# Binder mutations at the head closure protein interface

## The chemical problem

The target is the phage head closure protein from Clostridium sp., and the site studied here mixes chemistries at close range. A helix offers a greasy, partly aromatic surface bordered by acidic and basic side chains. Nearby strands add more hydrophobic area, while polar loops and the flexible start of the chain frame the edges. A binder must cover the greasy part without stranding charges beside it. Structures and binding outcomes alike are computed here; nothing has been measured in the laboratory.

Target sequence: MSISSSIINVGELKQLLELQRMEVTTDSSGFMEEELVTFAKCRCKVEFDDRLMREVFKDDGIDTTIVRIFTIRYVPNVTIKDRILFKGNVYEIYGFNNINEENRFLKIWARAIEQ

Starting binder sequence: GPHHYSFQDLARSLARRMRKELKEGEKSKDEVREILERFMKLMPGPNEEQSAELNEIFAILEKDPDLGFDRFLEFVKKYNQ

The predicted pose of the binder on its target:
Amino acid sequence: MSISSSIINVGELKQLLELQRMEVTTDSSGFMEEELVTFAKCRCKVEFDDRLMREVFKDDGIDTTIVRIFTIRYVPNVTIKDRILFKGNVYEIYGFNNINEENRFLKIWARAIEQ
Amino acid sequence: GPHHYSFQDLARSLARRMRKELKEGEKSKDEVREILERFMKLMPGPNEEQSAELNEIFAILEKDPDLGFDRFLEFVKKYNQ
Repeated sequence: MSISSSIINVGELKQLLELQRMEVTTDSSGFMEEELVTFAKCRCKVEFDDRLMREVFKDDGIDTTIVRIFTIRYVPNVTIKDRILFKGNVYEIYGFNNINEENRFLKIWARAIEQ
Repeated sequence: GPHHYSFQDLARSLARRMRKELKEGEKSKDEVREILERFMKLMPGPNEEQSAELNEIFAILEKDPDLGFDRFLEFVKKYNQ
């Protein structure tokens, strides 16, 4: 068995997700409210590798069956405080990798937190 | 709350666990190789030189697992610069 070379192809990014960020708004009475607001809509590839995620996150007590890896075109300023909305489920971001630091693609591993 | 993990942090944690489980007989060398190969798919595809280096690292792991894991972590660090 050998390592195969893999290249991210934009044609593989076929499904849709939304990146969301908590924003503070002020109502007519001056009271502050927090709301998740979509700031990017992205085509994505979605991968599920439960075996890998169990090995990676074993000590964290995370139910890894709901962990997904999302690949999108690069979006600047994404943080772990941001959320992914995908197929009606909200995901919290555990981490991301700006592939080769080239600002072309971003891989994000995330866990569903909402039904 | 969620933890922020660099790719190198994840590699270090995974290698530590794989090293332990291999020594304890909970995983075979083939299983460890497969998991490390899957982990490398979280990165962009390595070029042919990098792929050849990875294959050499896995050959080292077959003979001397401790050296193999050390070389894997050095590779991940170098690859992610």

The binder is a small protein with three helices. Each trial changes the working design, meaning the best version so far, and is compared with it.

## Helix 2 against the target's L52 and its neighbors

Trial 1 combines F to R at position 39 with L to V at position 42, both in binder helix 2. F39 packs against the target's L52, and L42 covers L52 and I69. Given F39R with L42V, the model would expect binding that is diminished, so the working design stands. No dependable pose emerges, so new contacts cannot be described. A charged arginine probably suits greasy L52 poorly, but the two mutations are not separated.

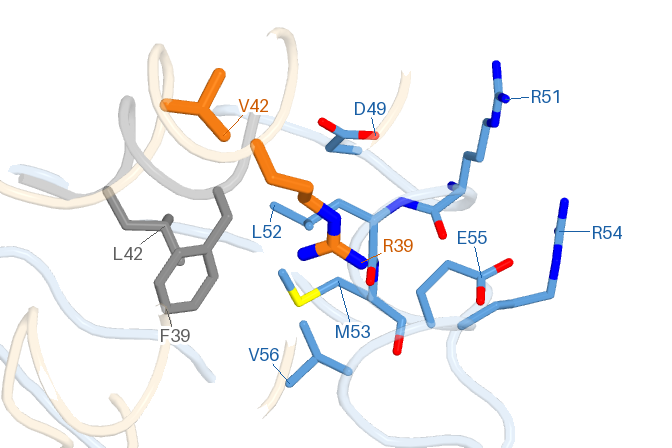
Close-up of F39R and L42V laid onto the earlier design's pose, with the old side chains in gray, the new ones in orange and target residues, including L52, E55 and V56, in blue. In every panel, a dashed line is a polar contact in that particular model; the text follows the consensus of the predictions, so the two can differ.

Trial 2 pairs R to K at position 17, in helix 1, with R to F at position 38, in helix 2. R17 hydrogen-bonds to the backbone of the target's E55, packs on K58 and forms a salt bridge with D59. R38 forms a salt bridge with D49 but lies near R51, a like charge. Predicted binding to the target is what is examined for the R17K and R38F variant, and the result is parity with the working design, which is kept. K17 now hydrogen-bonds to the backbones of V56 and K58, and F38 packs on L52, M53 and V56. The new hydrophobic contact may offset the lost salt bridges.

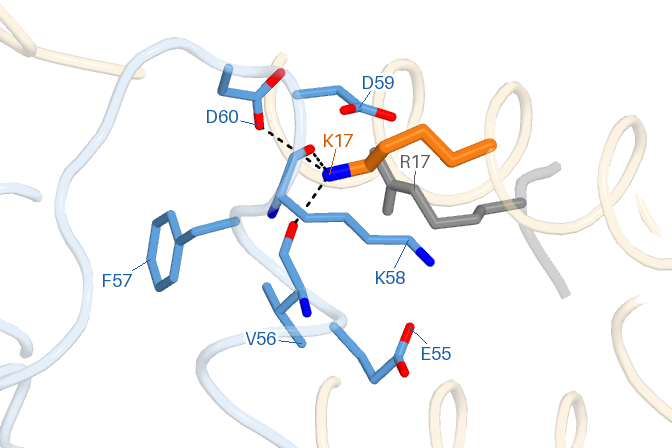
Close-up of R17K, with target residues including E55, K58 and D59.

Trial 3 tests R to Y at position 17 together with E to I at position 37. R17 has the contacts just described, while E37, in helix 2, packs on the target's M1 and I3. The pair R17Y and E37I likely disfavors complex formation, by the model's prediction, and is not carried forward. The pose is too uncertain to read contacts from. Tyrosine cannot pair with D59 through charge, but R17K also loses that salt bridge without a predicted penalty, so this is at most a partial explanation.

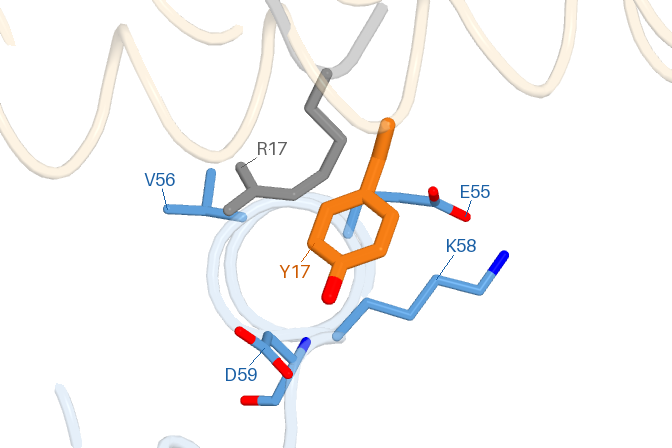
Close-up of R17Y, with target residues E55, V56, K58 and D59.

Trial 4 changes L to E at position 42, alone. L42 packs on the target's L52 and I69. As far as predicted binding to the target goes, L42E is beneficial, and by a wide margin; it enters the working design. E42 packs on D49 and L52, and its backbone hydrogen-bonds to K107, although its acid lies near the like charges of E47 and D49. Elsewhere, the backbone of Y5 gains hydrogen bonds to Y94 and W109, and that of P44 gains one to N97. These added bonds may help, but the contacts do not fully explain so large a gain.

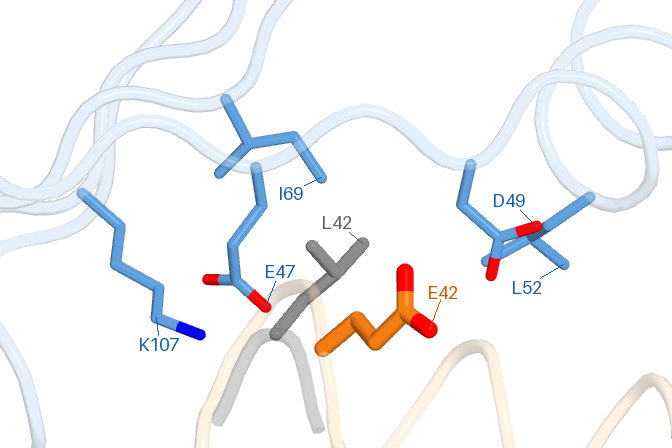
Close-up of L42E, with target residues including D49, L52, I69 and K107.

## Helix 1 and the charged border

Trial 5 brings together R to Y at position 17, E to Q at position 34 and Y to F at position 79. R17 still bonds to E55 and D59; E34, in helix 2, forms a salt bridge with the target's R51; Y79, in the final loop, only grazes N97 and N100. Given R17Y, E34Q and Y79F, the model would expect binding that is greatly diminished, and the working design is unchanged. The binder shifts on the target. Y17 packs on L52, E55, V56 and D59, but Q34 and F79 hold no steady contact, and Y5 loses its backbone bond to W109. Lost charge pairing at R51 and D59 may contribute.

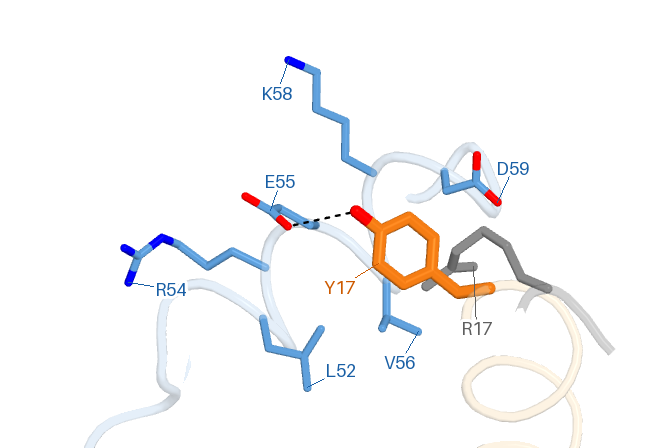
Close-up of R17Y, with target residues including L52, E55, V56 and D59.

Trial 6 is I to Y at position 35, in helix 2, where I35 packs on the target's E55. Predicted binding to the target is what is examined for the I35Y variant, and the result is a loss relative to the working design, which therefore keeps I35. Y35 packs on both L52 and E55, P2 gains contact with E92, and N80 with N100. More contact does not bring better predicted binding here, and the contacts offer no clear reason.

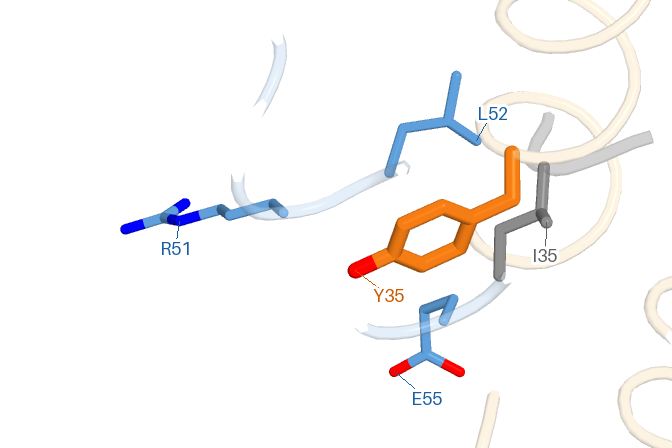
Close-up of I35Y, with target residues R51, L52 and E55.

Trial 7 joins S to R at position 6, E to R at position 21 and F to Q at position 39. S6, in the first loop, lightly touches the target's W109. E21, in helix 1, forms a salt bridge with K58 while lying near E55, and F39 now packs on V56. The set S6R, E21R and F39Q likely disfavors complex formation strongly, according to the model, and is dropped. No reliable pose is available. Polar glutamine is a weaker partner for V56 than phenylalanine, one possible factor among the three mutations.

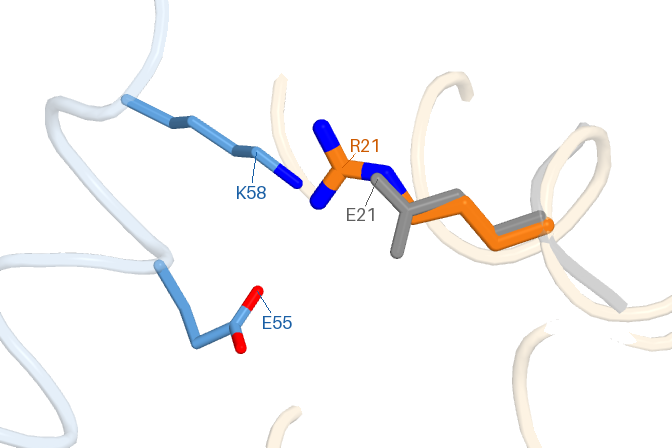
Close-up of E21R laid onto the earlier design's pose, with target residues E55 and K58.

Trial 8 isolates position 17 with R to N. R17 bonds to the E55 backbone, packs on K58 and pairs with D59. As far as predicted binding to the target goes, R17N is detrimental, and arginine stays. N17 keeps only the E55 bond. S13 gains a bond to the V56 backbone, but Y5 loses contact with D60 and its backbone bond to W109, and F39 loses V56. Neutral asparagine cannot replace the salt bridge with D59, which may explain part of the loss.

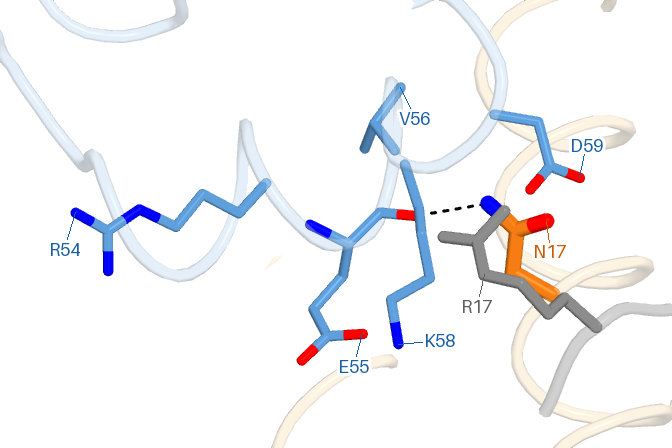
Close-up of R17N, with target residues including E55, K58 and D59.

Trial 9 makes F to D at position 7, N to M at position 55 and F to L at position 58. F7, in helix 1, packs on the target's W109. In helix 3, N55 packs on S2 and bonds to the I3 backbone, while F58 packs on I3. Given F7D, N55M and F58L, the model would expect binding that is greatly diminished; none is kept. The contacts cannot be resolved. An acid is likely a poor substitute for an aromatic ring beside W109, though the other mutations may matter too.

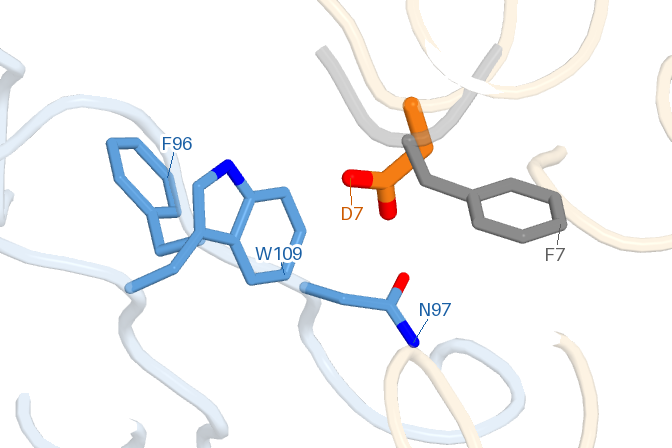
Close-up of F7D laid onto the earlier design's pose, with target residues F96, N97 and W109.

## The helix 2 to helix 3 connection

Trial 10 combines M to F at position 43, at the end of helix 2, with G to A at position 45, in the following loop. M43 packs on the target's I69 and W109; G45 lies lightly against S6, I99 and N100. Predicted binding to the target is what is examined for the M43F and G45A variant, and the result is a gain over the working design, which now takes both. F43 reaches M53 and V56 as well as I69 and W109, and A45 packs on I99. The larger aromatic side chain likely suits this hydrophobic surface, though the two effects are not separated.

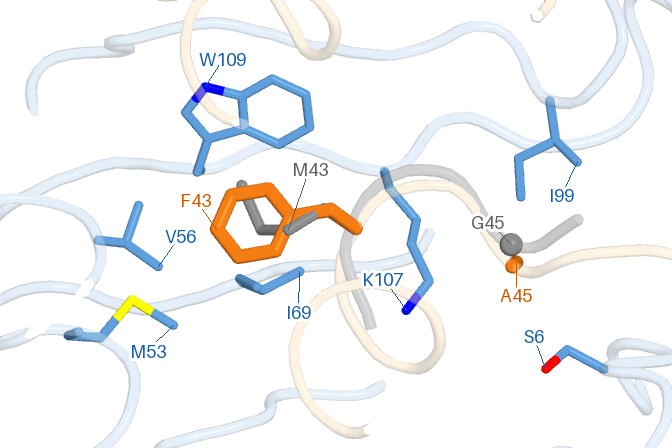
Close-up of M43F and G45A, with target residues including M53, V56, I69, I99 and W109.

Trial 11 pairs P to K at position 2 with P to H at position 44, both in loops. P2 just reaches the target's E92, and P44 grazes N97 and I99. The pair P2K and P44H likely favors complex formation, in the model's estimate, and both mutations are carried forward. K2 lies only lightly against I80, while H44 hydrogen-bonds to N100. Nearby, the F43 backbone bonds to N97, and A45 packs on S6 and I8. A polar side chain beside asparagines is a plausible source of the gain, but the pair is not separated.

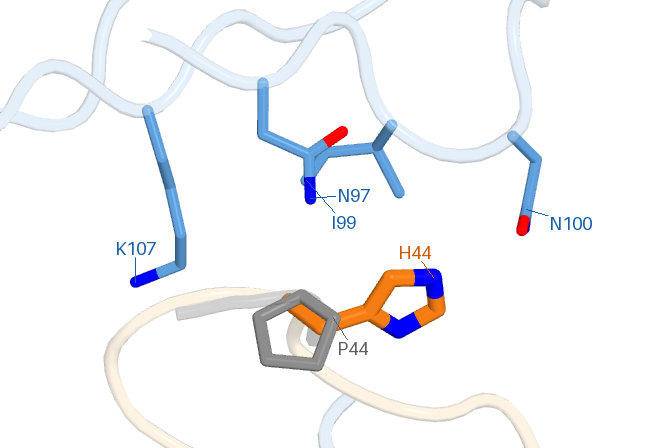
Close-up of P44H, with target residues N97, I99, N100 and K107.

Trial 12 returns to I35Y, now with Q to E at position 50 and S to A at position 51, both in helix 3. I35 packs on the target's E55, Q50 hydrogen-bonds to N100, and S51 packs on I3 and S4 while bonding to the backbones of S4 and S5. As far as predicted binding to the target goes, the trio is beneficial, and all three join the working design. Y35 packs on R51, L52 and E55 and hydrogen-bonds to R51. E50 keeps its bond to N100; A51 keeps its packing but not its hydrogen bonds. Tyrosine's added polar contact may help, yet I35Y alone loses in an earlier background, so its own share is unknown.

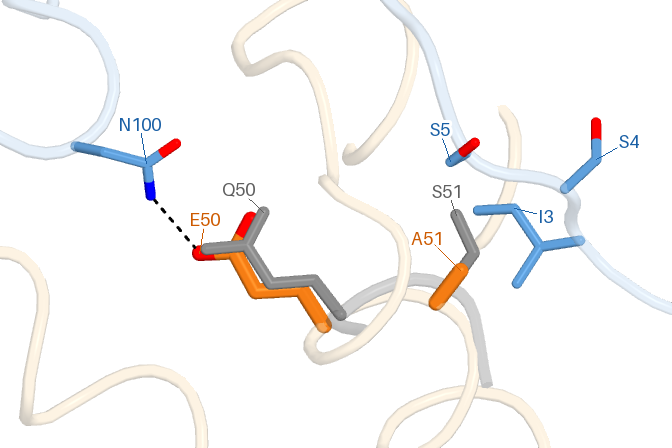
Close-up of Q50E and S51A, with target residues I3, S4, S5 and N100.

## The R51 edge and the outer contacts

Trial 13 changes E to L at position 34, where the glutamate now only brushes the target's R51. Given E34L, the model would expect binding that is essentially unaltered, and E34 is retained. L34 makes no steady contact, while Q81 gains a bond to the N98 backbone. The original contact is probably too slight for its loss to matter.

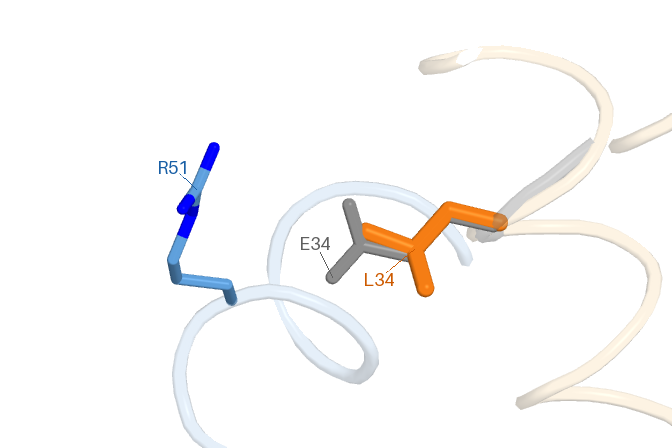
Close-up of E34L, with target residue R51.

Trial 14 pairs E to T at position 34 with H to R at position 44. E34 brushes R51; H44 hydrogen-bonds to the target's N97, and its backbone bonds to K107. Predicted binding to the target is what is examined for the E34T and H44R variant, and the result is a large loss relative to the working design, which keeps E34 and H44. T34 has no steady contact. R44 holds N97, but the backbone bonds from positions 41 and 44 to K107 disappear. Added positive charge near K107 may be unfavorable, though the pair leaves the cause open.

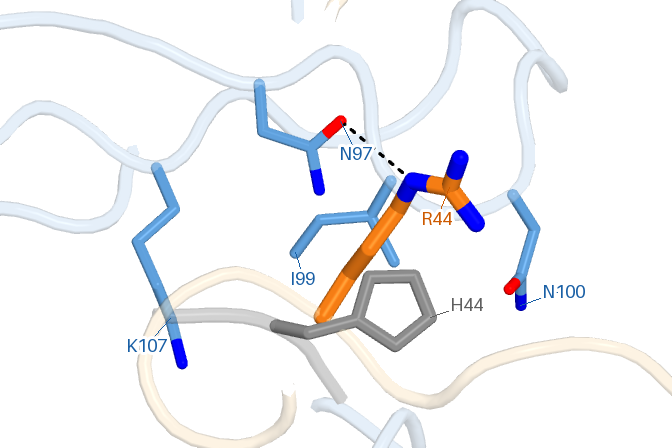
Close-up of H44R, with target residues N97, I99, N100 and K107.

Trial 15 combines L to A at position 10 with R to N at position 17, both in helix 1. L10 packs on the target's V56, F57 and W109, and R17 keeps its contacts with E55, K58 and D59. The pair L10A and R17N likely leaves complex formation unaffected, the model predicts, so the working design stays. A10 barely meets V56, and N17 loses the D59 salt bridge. New hydrogen bonds from Y5 to D60 and S13 to the V56 backbone may compensate.

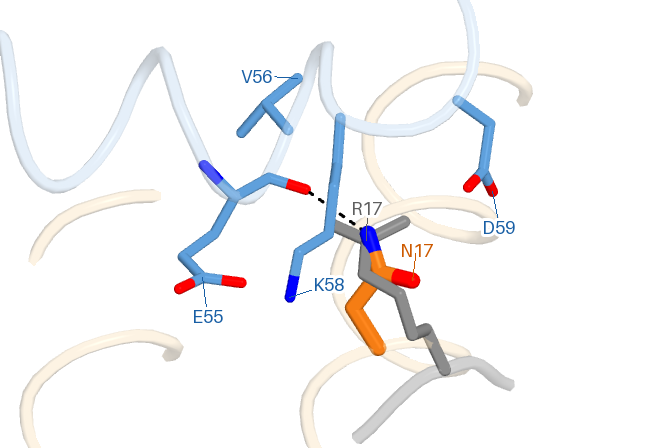
Close-up of R17N, with target residues E55, V56, K58 and D59.

Trial 16 joins K to F at position 2 with E to H at position 34. K2 now packs on the target's I80 and bonds to its backbone; E34 only brushes R51. As far as predicted binding to the target goes, K2F with E34H is neutral, and neither is adopted. F2 packs on I80 and K81, and H34 finds no steady contact. Hydrophobic contact at I80 may make up for the lost hydrogen bond.

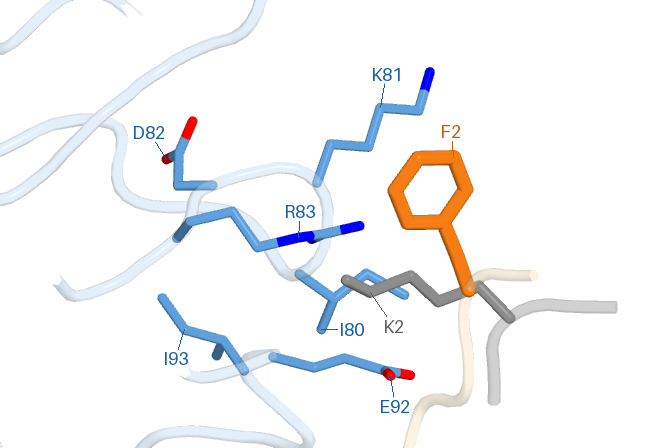
Close-up of K2F, with target residues including I80, K81 and E92.

## The final complex

The best design overall is the one reached in trial 12. It carries P2K, I35Y, L42E, M43F, P44H, G45A, Q50E and S51A, and its predicted binding is far better than that of the starting design.

Final binder sequence: GKHHYSFQDLARSLARRMRKELKEGEKSKDEVREYLERFMKEFHAPNEEEAAELNEIFAILEKDPDLGFDRFLEFVKKYNQ

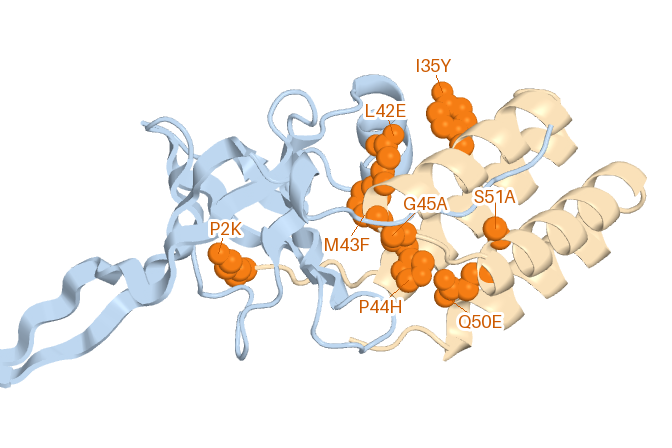
The whole final complex, with the target in pale blue, the binder in pale orange and the side chains that differ from the start as orange spheres.

## What this target wants from a binder

The predictions favor a hydrophobic core facing the target's L52, M53, V56, I69 and W109. Phenylalanine at position 43 fills this role, though its gain comes alongside G45A. Keeping aromatic residues at positions 7 and 39 looks prudent, because polar or charged replacements appear only in losing combinations. L10 also packs here, but its loss is tolerated alongside R17N.

Glutamate at position 42 has the clearest support, as a large predicted gain from a single mutation, even if its contacts explain it only partly. At position 17, arginine is the safest choice: lysine is level in combination, tyrosine appears in two losing sets, and asparagine loses alone but is level alongside L10A.

Near N97 and N100, the predictions favor polar side chains at positions 44 and 50, with arginine at 44 a doubtful choice. Small alanines fit at 45 and 51, beside the target's first residues. Tyrosine at 35 depends on its surroundings. Position 34 is permissive, at least for leucine, and position 2 seems to accept lysine or phenylalanine against I80.

The main things to avoid are charge placed against the hydrophobic core and the assumption that more contacts mean tighter predicted binding.